Designing a minibinder against a monooxygenase from Iodobacter ciconiae

How do you get a small helical protein to grip a surface that is largely polar? This site on the antibiotic biosynthesis monooxygenase of Iodobacter ciconiae has helices bearing glutamine, serine, glutamate and arginine, next to strands bearing methionine, valine and isoleucine. A binder has to cover the greasy parts without stranding polar groups that would otherwise bond to water.

Target sequence: MVGPVSPPPSNSNKHRPHTMSMYIFATLESLPHTVEEVRAVLRNMAVSSRQEPGCLHYQLLQSAEQPTLLHVFEEYKDAESISAHQASPHYQNYRQIISDKLARQPSVTIMTSLLTDRSGH

Starting binder, 85 residues: MESEALRRWERLIKLGKEAIERIRELREKQGKEPSSEEVGKILAEVFENLPPEKAEQAYKLVEQYREMGFGAEPTAHLIMAYILY

All structures and binding effects here are calculated, and none is measured.

At the start, the binder's first helix lays Leu6, Trp9 and Ile13 over the target's Ala87, Tyr91 and Gln92. Its fourth helix runs along the target helix from Ala79 to Gln86, while binder Phe70, Leu78 and Tyr85 reach the strands. Every replacement below is in the binder, and each mutant is compared with the working design, meaning the best one so far.

1. Leu6→Tyr is predicted to leave binding about the same. In the first helix, leucine rests against target Gln92. Tyrosine keeps that contact, adds a hydrogen bond to it and reaches target Gln96. A bond to an exposed glutamine may simply replace one with water, which would explain the lack of gain. Leu6 stays.

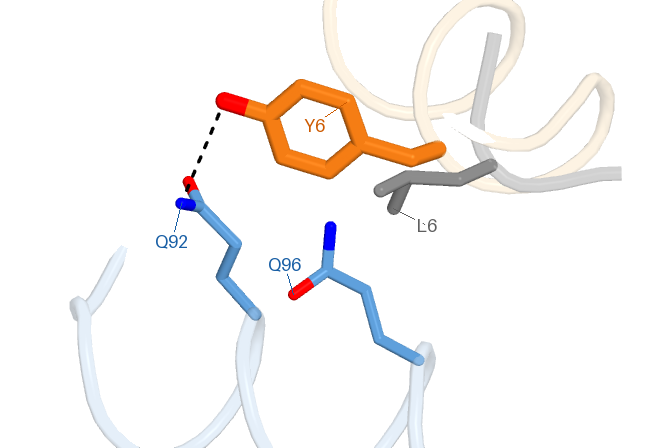
Leu6→Tyr beside target Gln92 and Gln96, with the old side chain gray, the new one orange and target residues blue. Throughout, dashed lines are the polar contacts of just the one model drawn; the text goes by what most predictions agree on, which may be fewer bonds.

2. Phe70→Leu makes little difference to predicted binding. From the loop before the fourth helix, the phenyl ring covers target Met22 and Thr112, whereas leucine makes no lasting contact. The ring's packing seems dispensable when another hydrophobic residue takes its place. The working design is unchanged.

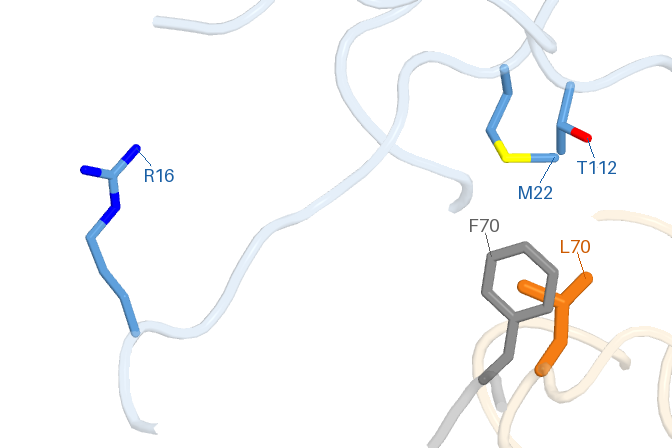
Phe70→Leu with target Arg16, Met22 and Thr112.

3. Trp9→Arg is predicted to strengthen binding. Tryptophan in the first helix lies against target Tyr91 and Gln92. Arginine keeps the Tyr91 contact and hydrogen-bonds to the backbone of target Gln86, while binder Ala81 loses its backbone hydrogen bond to that residue. A long side chain that both packs and donates hydrogen bonds plausibly suits this polar patch, despite the like charge of target Arg95 nearby. Arg9 joins the working design.

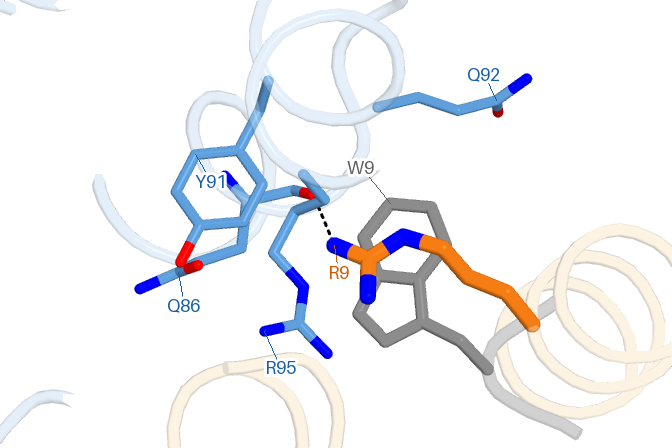
Trp9→Arg among target Gln86, Tyr91, Gln92 and Arg95.

4. Leu84→Ala is predicted to weaken binding. Leucine, at the end of the fourth helix, presses against target Gln86, but alanine only grazes target Arg95. A methyl group is probably too short to cover the same surface, so Leu84 is retained.

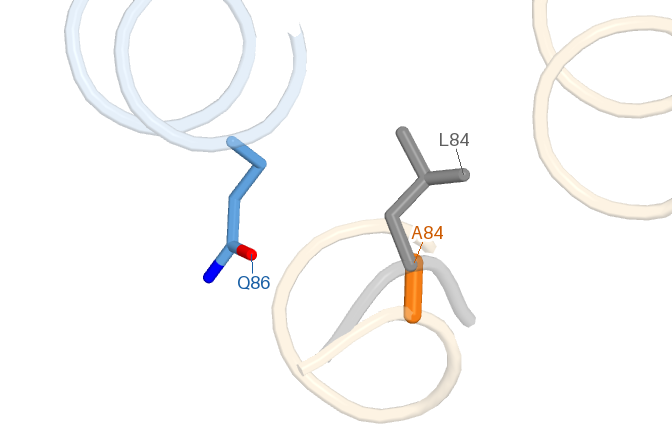
Leu84→Ala next to target Gln86.

5. With Lys17→Gln + Tyr85→Leu, the model predicts stronger binding. Neither residue at position 17, in the first helix, holds a contact with the target. At the binder's C-terminus, leucine preserves tyrosine's backbone hydrogen bond to target Arg95 and its packing on target Val108, but gives up target Pro106. Binder Glu33 and Phe70 also pick up target His15 and Arg16, respectively. A compact aliphatic group may fit well beside the valine, though the gain cannot be assigned to either replacement. Both are carried forward.

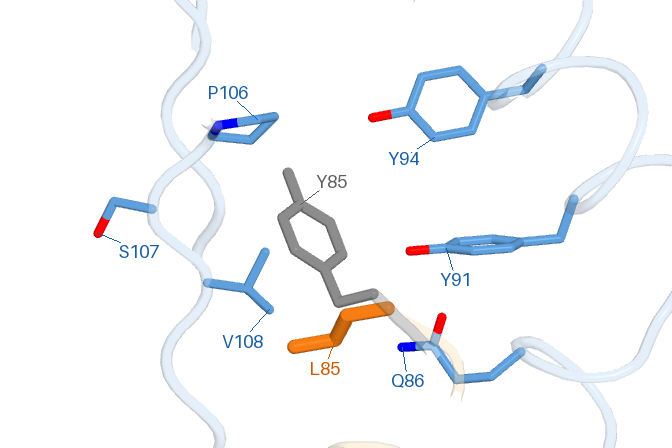
Tyr85→Leu with target residues including Tyr91, Pro106 and Val108.

6. Leu84→Ala, now in the updated working design, is predicted to weaken binding greatly. Here leucine covers both Gln86 and Ala87 of the target, while alanine merely brushes target Gln86, Tyr91 and Arg95. Binder Arg9 also stops packing against target Gln92, so the leucine may help seat the first helix too. The mutant is dropped.

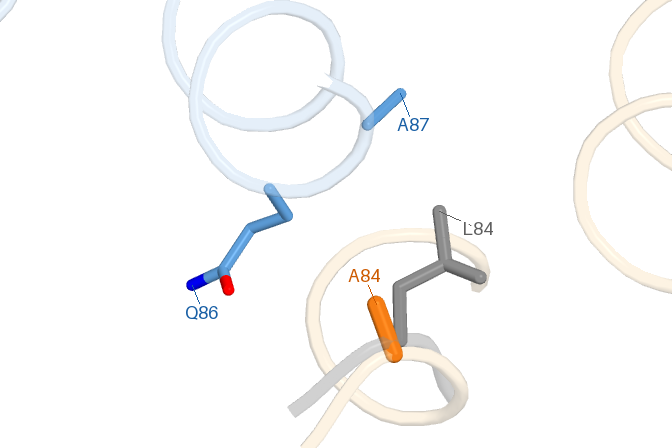
Leu84→Ala beside target Gln86 and Ala87.

7. Met80→Leu is expected to strengthen binding. Methionine in the fourth helix hardly reaches target Ser83, whereas leucine sits against it. Neighbouring binder Ala81 gains packing on target Gln86, although the contacts with target His15 and Arg16 disappear. Leucine is branched and less flexible, and may let the two helices settle together more closely. The working design takes on Leu80.

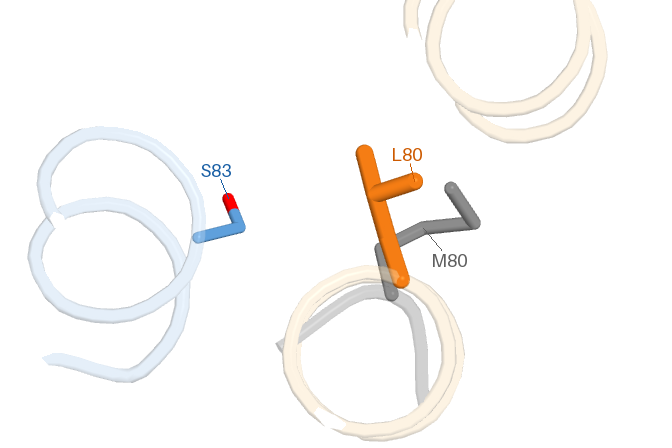
Met80→Leu against target Ser83.

8. Gly16→Ile sharply weakens predicted binding. Neither residue at this first-helix position has a stable contact with the target. Binder Ala81 loses target Ile82, and binder Leu84 gains a backbone hydrogen bond to target Arg95, which hardly accounts for so large a drop. The added bulk might disturb the binder's own packing. Gly16 remains.

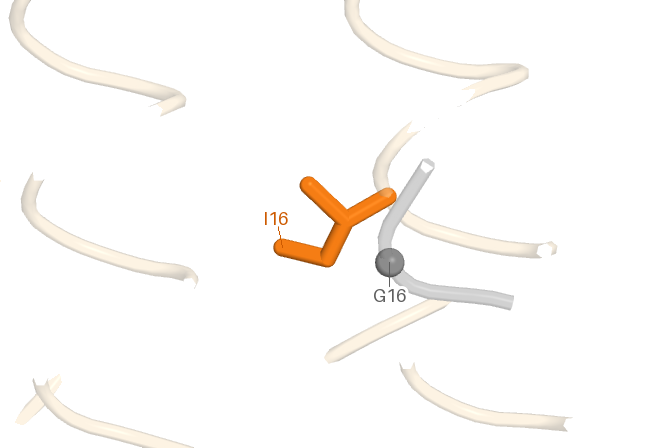
Gly16→Ile, with no target residue close enough to be drawn.

9. For Ala58→Gly + Leu84→Ala, the prediction is much weaker binding. Position 58, in the third helix, is out of contact before and after. Ala84 still meets target Gln86 but gives up target Ala87. Binder Ala81 loses target Ile82, while binder Arg9 comes to lie against target Arg95. Glycine could loosen its helix, but shortening Leu84 is already costly alone, so the shares are unclear. Neither is kept.

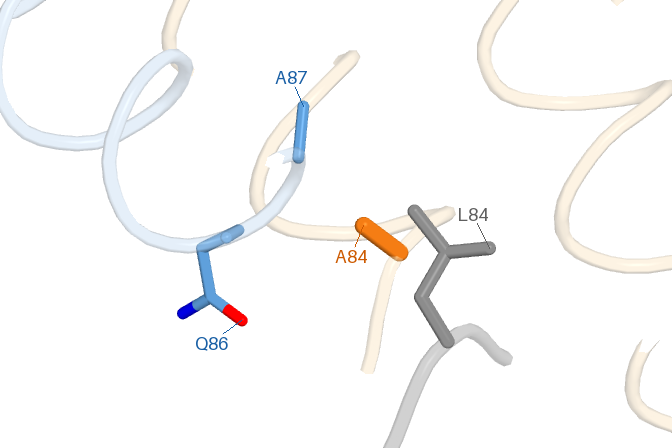
Leu84→Ala from this double mutant, with target Gln86 and Ala87.

10. Leu84→Ala alone, in the working design that carries Leu80, is predicted to weaken binding. Packing on target Gln86 and Ala87 dwindles to glancing contact with target Gln86 and Arg95, and binder Ala81 also lets go of Gln86. Binder Arg9 gains target Tyr91 and Arg95, evidently without making up the loss. Leucine stays in place.

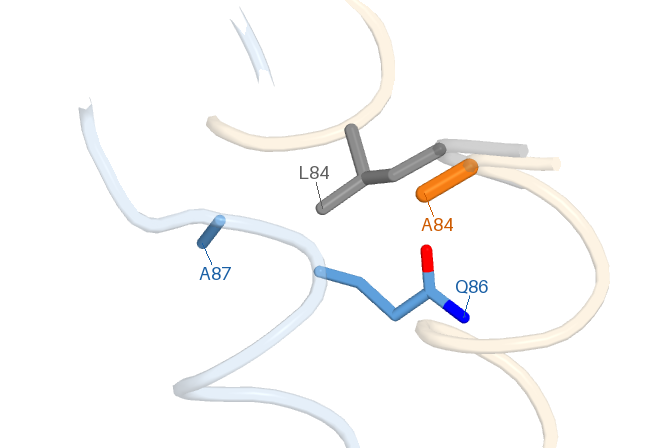
Leu84→Ala facing target Gln86 and Ala87.

11. Glu10→Arg has no clear effect on predicted binding. This first-helix position makes no steady contact with either charge, which probably explains why it tolerates the reversal. Adjacent binder Arg9 loses a hydrogen bond that it makes to target Gln92 in the working design, suggesting that this bond alone is not decisive. Glu10 is retained.

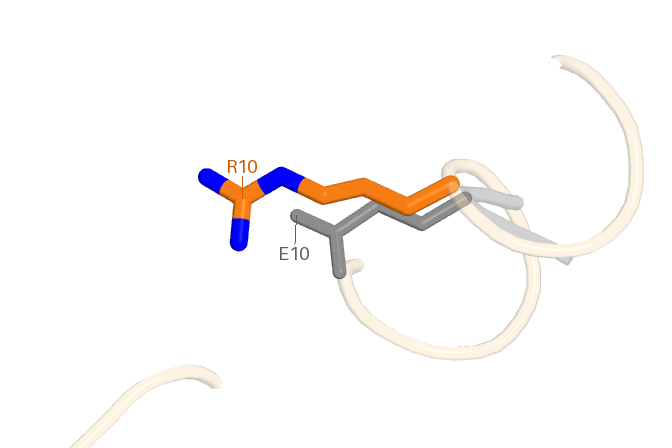
Glu10→Arg, with no target residue near enough to appear.

12. Phe70→His is predicted to weaken binding. Histidine holds on to target Met22 but not Thr112. Binder Leu78 loses target Ile110, and binder Arg9 trades its hydrogen bond with target Gln92 for packing on target Tyr91. Leucine at position 70 lost both of the ring's contacts without a penalty, albeit in an earlier design, so the likelier problem is a polar ring beside a hydrophobic patch. Phe70 stays.

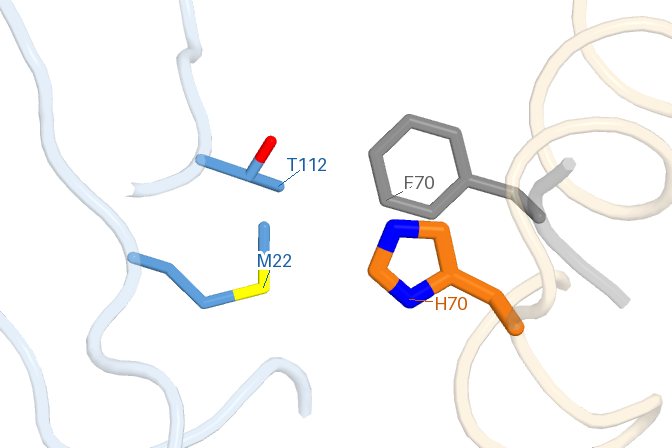
Phe70→His over target Met22 and Thr112.

13. Leu6→Asp + Leu78→Phe lowers predicted binding strength by a wide margin. Aspartate leaves target Gln92 to touch and hydrogen-bond with target Gln96, and binder Arg9 again swaps its Gln92 bond for packing on target Tyr91. In the fourth helix, Phe78 meets the same target residues as leucine does: Met22, Ala79 and Ile110. The ring may crowd that patch, or aspartate may be a poor substitute for a nonpolar cover on Gln92; the pair cannot tell us which. Both are discarded.

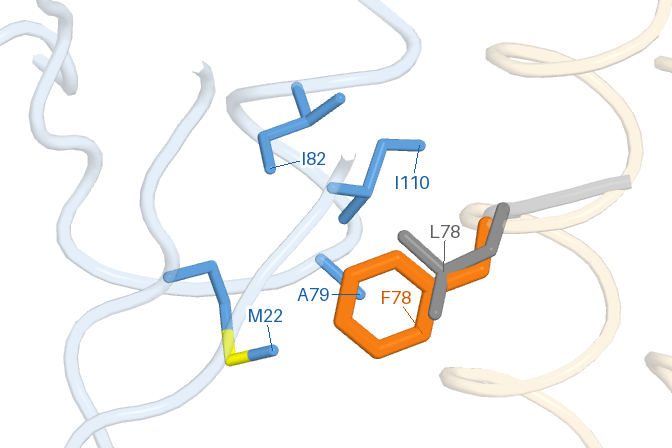
Leu78→Phe among target Met22, Ala79, Ile82 and Ile110.

14. Leu84→Ile + Leu85→Met is computed to weaken binding. Ile84 still lies on target Gln86 and Ala87, and Met85 keeps both the packing on target Val108 and the backbone hydrogen bond to target Arg95. The only loss is between binder Ala81 and target Ile82, so the contacts explain little. Side-chain shape may matter at one or both positions, and the leucines remain.

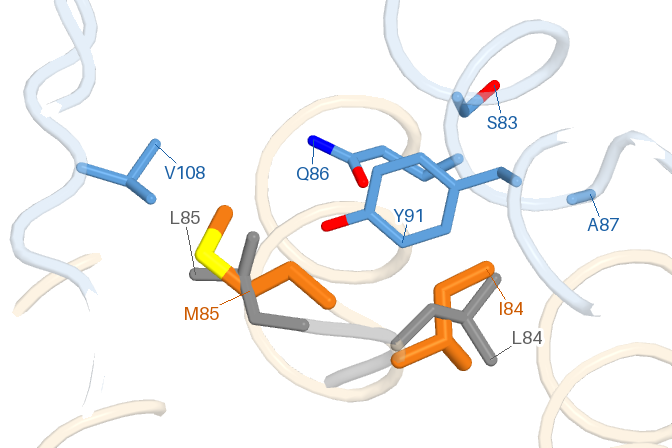
Leu84→Ile + Leu85→Met with target Ser83, Gln86, Ala87, Tyr91 and Val108.

15. Gly69→Thr is predicted to weaken binding severely. The loop glycine has no regular partner on the target. Threonine touches target Val108, but with the binder docked in a different way. Glycine allows backbone angles that a β-branched residue resists, so the loop may need its freedom or its small size. The working design keeps Gly69.

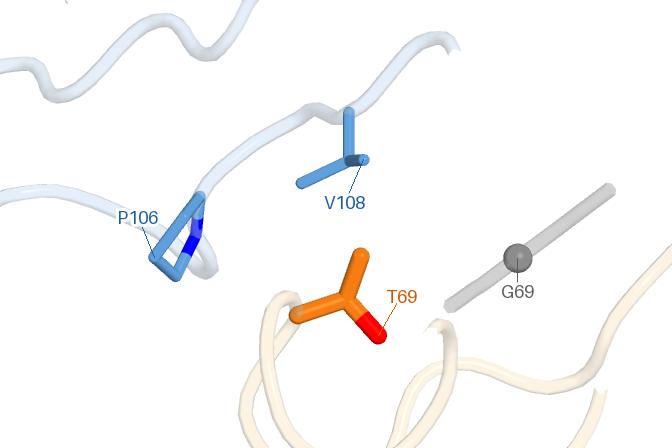
Gly69→Thr near target Pro106 and Val108, with the old binder laid onto the new pose.

16. Gly16→Ile + Leu84→Ala gives weaker predicted binding. Ile16 stays clear of the target, and Ala84 exchanges leucine's packing for faint contact with target Gln86, Tyr91 and Arg95. The binder shifts, and its Ala81 loses target Ile82. Binder Arg9 gains target Tyr91, binder Glu33 gains target His15, and binder Gly69 forms a backbone-to-backbone hydrogen bond with target Arg16. The drop is smaller than with Gly16→Ile alone, perhaps because the shift partly compensates. Neither replacement is adopted.

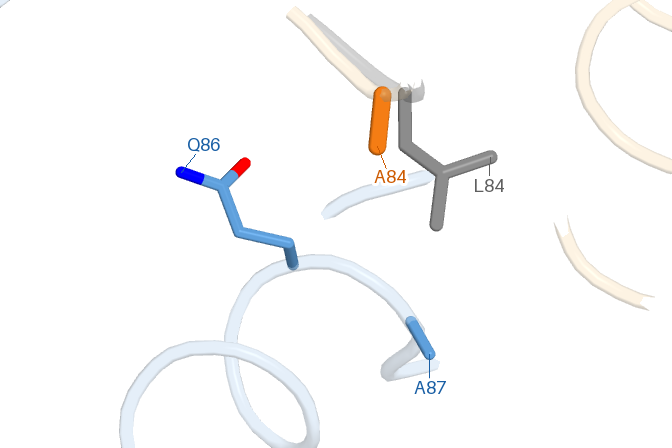
Leu84→Ala from the mutant that also has Gly16→Ile, beside target Gln86 and Ala87.

17. Gln30→Arg + Leu84→Ala is predicted to weaken binding. Position 30, in the first helix, does not engage the target in either form, and Ala84 again only skims target Gln86, Tyr91 and Arg95. The binder shifts, its Arg9 gaining target Tyr91 and Arg95 and its Ala81 losing target Ile82. The outcome resembles Leu84→Ala alone, so there is no sign that Arg30 helps. The working design stands.

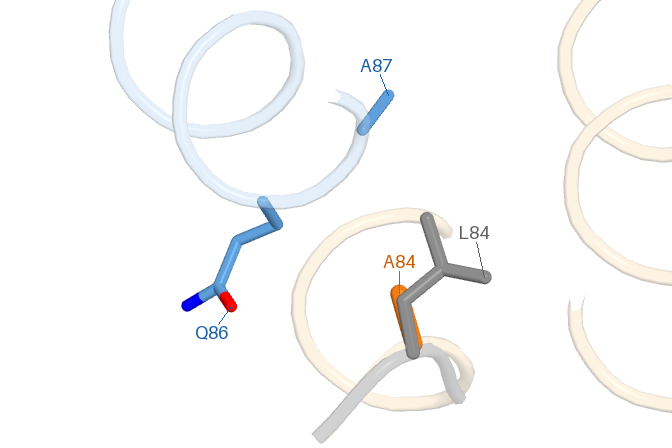
Leu84→Ala from the mutant that also has Gln30→Arg, with target Gln86 and Ala87.

The best design overall is mutant 7, which carries Trp9→Arg + Lys17→Gln + Met80→Leu + Tyr85→Leu. It is predicted to bind far more strongly than the starting binder, and its interface is modelled with confidence.

Final sequence: MESEALRRRERLIKLGQEAIERIRELREKQGKEPSSEEVGKILAEVFENLPPEKAEQAYKLVEQYREMGFGAEPTAHLILAYILL

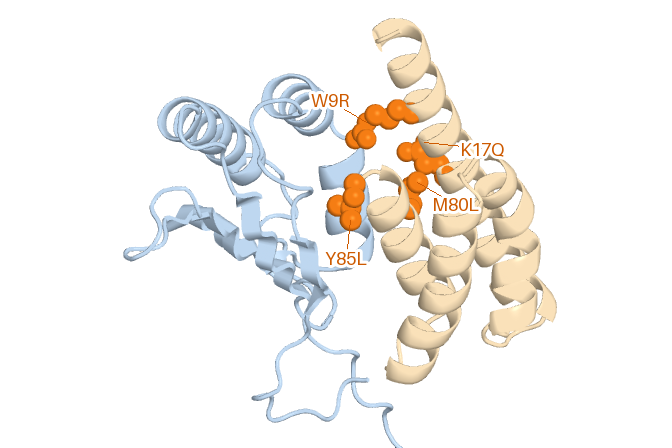
The final complex, with the target pale blue, the binder pale orange and the side chains that differ from the start as orange spheres.

So what does this target want? The predictions favor leucine along the binder's fourth helix, with Leu80 on target Ser83 and Leu84 on target Gln86 and Ala87. The evidence is fullest for Leu84, since every mutant with alanine there fares worse. In the first helix they favor arginine over tryptophan at position 9, where it can hydrogen-bond to the target's Gln86 backbone and Gln92. Position 6 accepts leucine or tyrosine.

Over the strands, the predictions favor nonpolar side chains: phenylalanine or leucine at binder position 70, Leu78 on target Met22 and Ile110, and Leu85 on target Val108, though the last two are never varied alone. Binder His77 bonds to target Ser83, Ile13 covers target Ala87 and Glu2 bonds to target Gln96, but their importance is untested.

The replacements to avoid, on these predictions, are alanine at binder position 84, histidine at 70, and β-branched residues in place of Gly16 or Gly69, even though neither glycine has a steady hold on the target.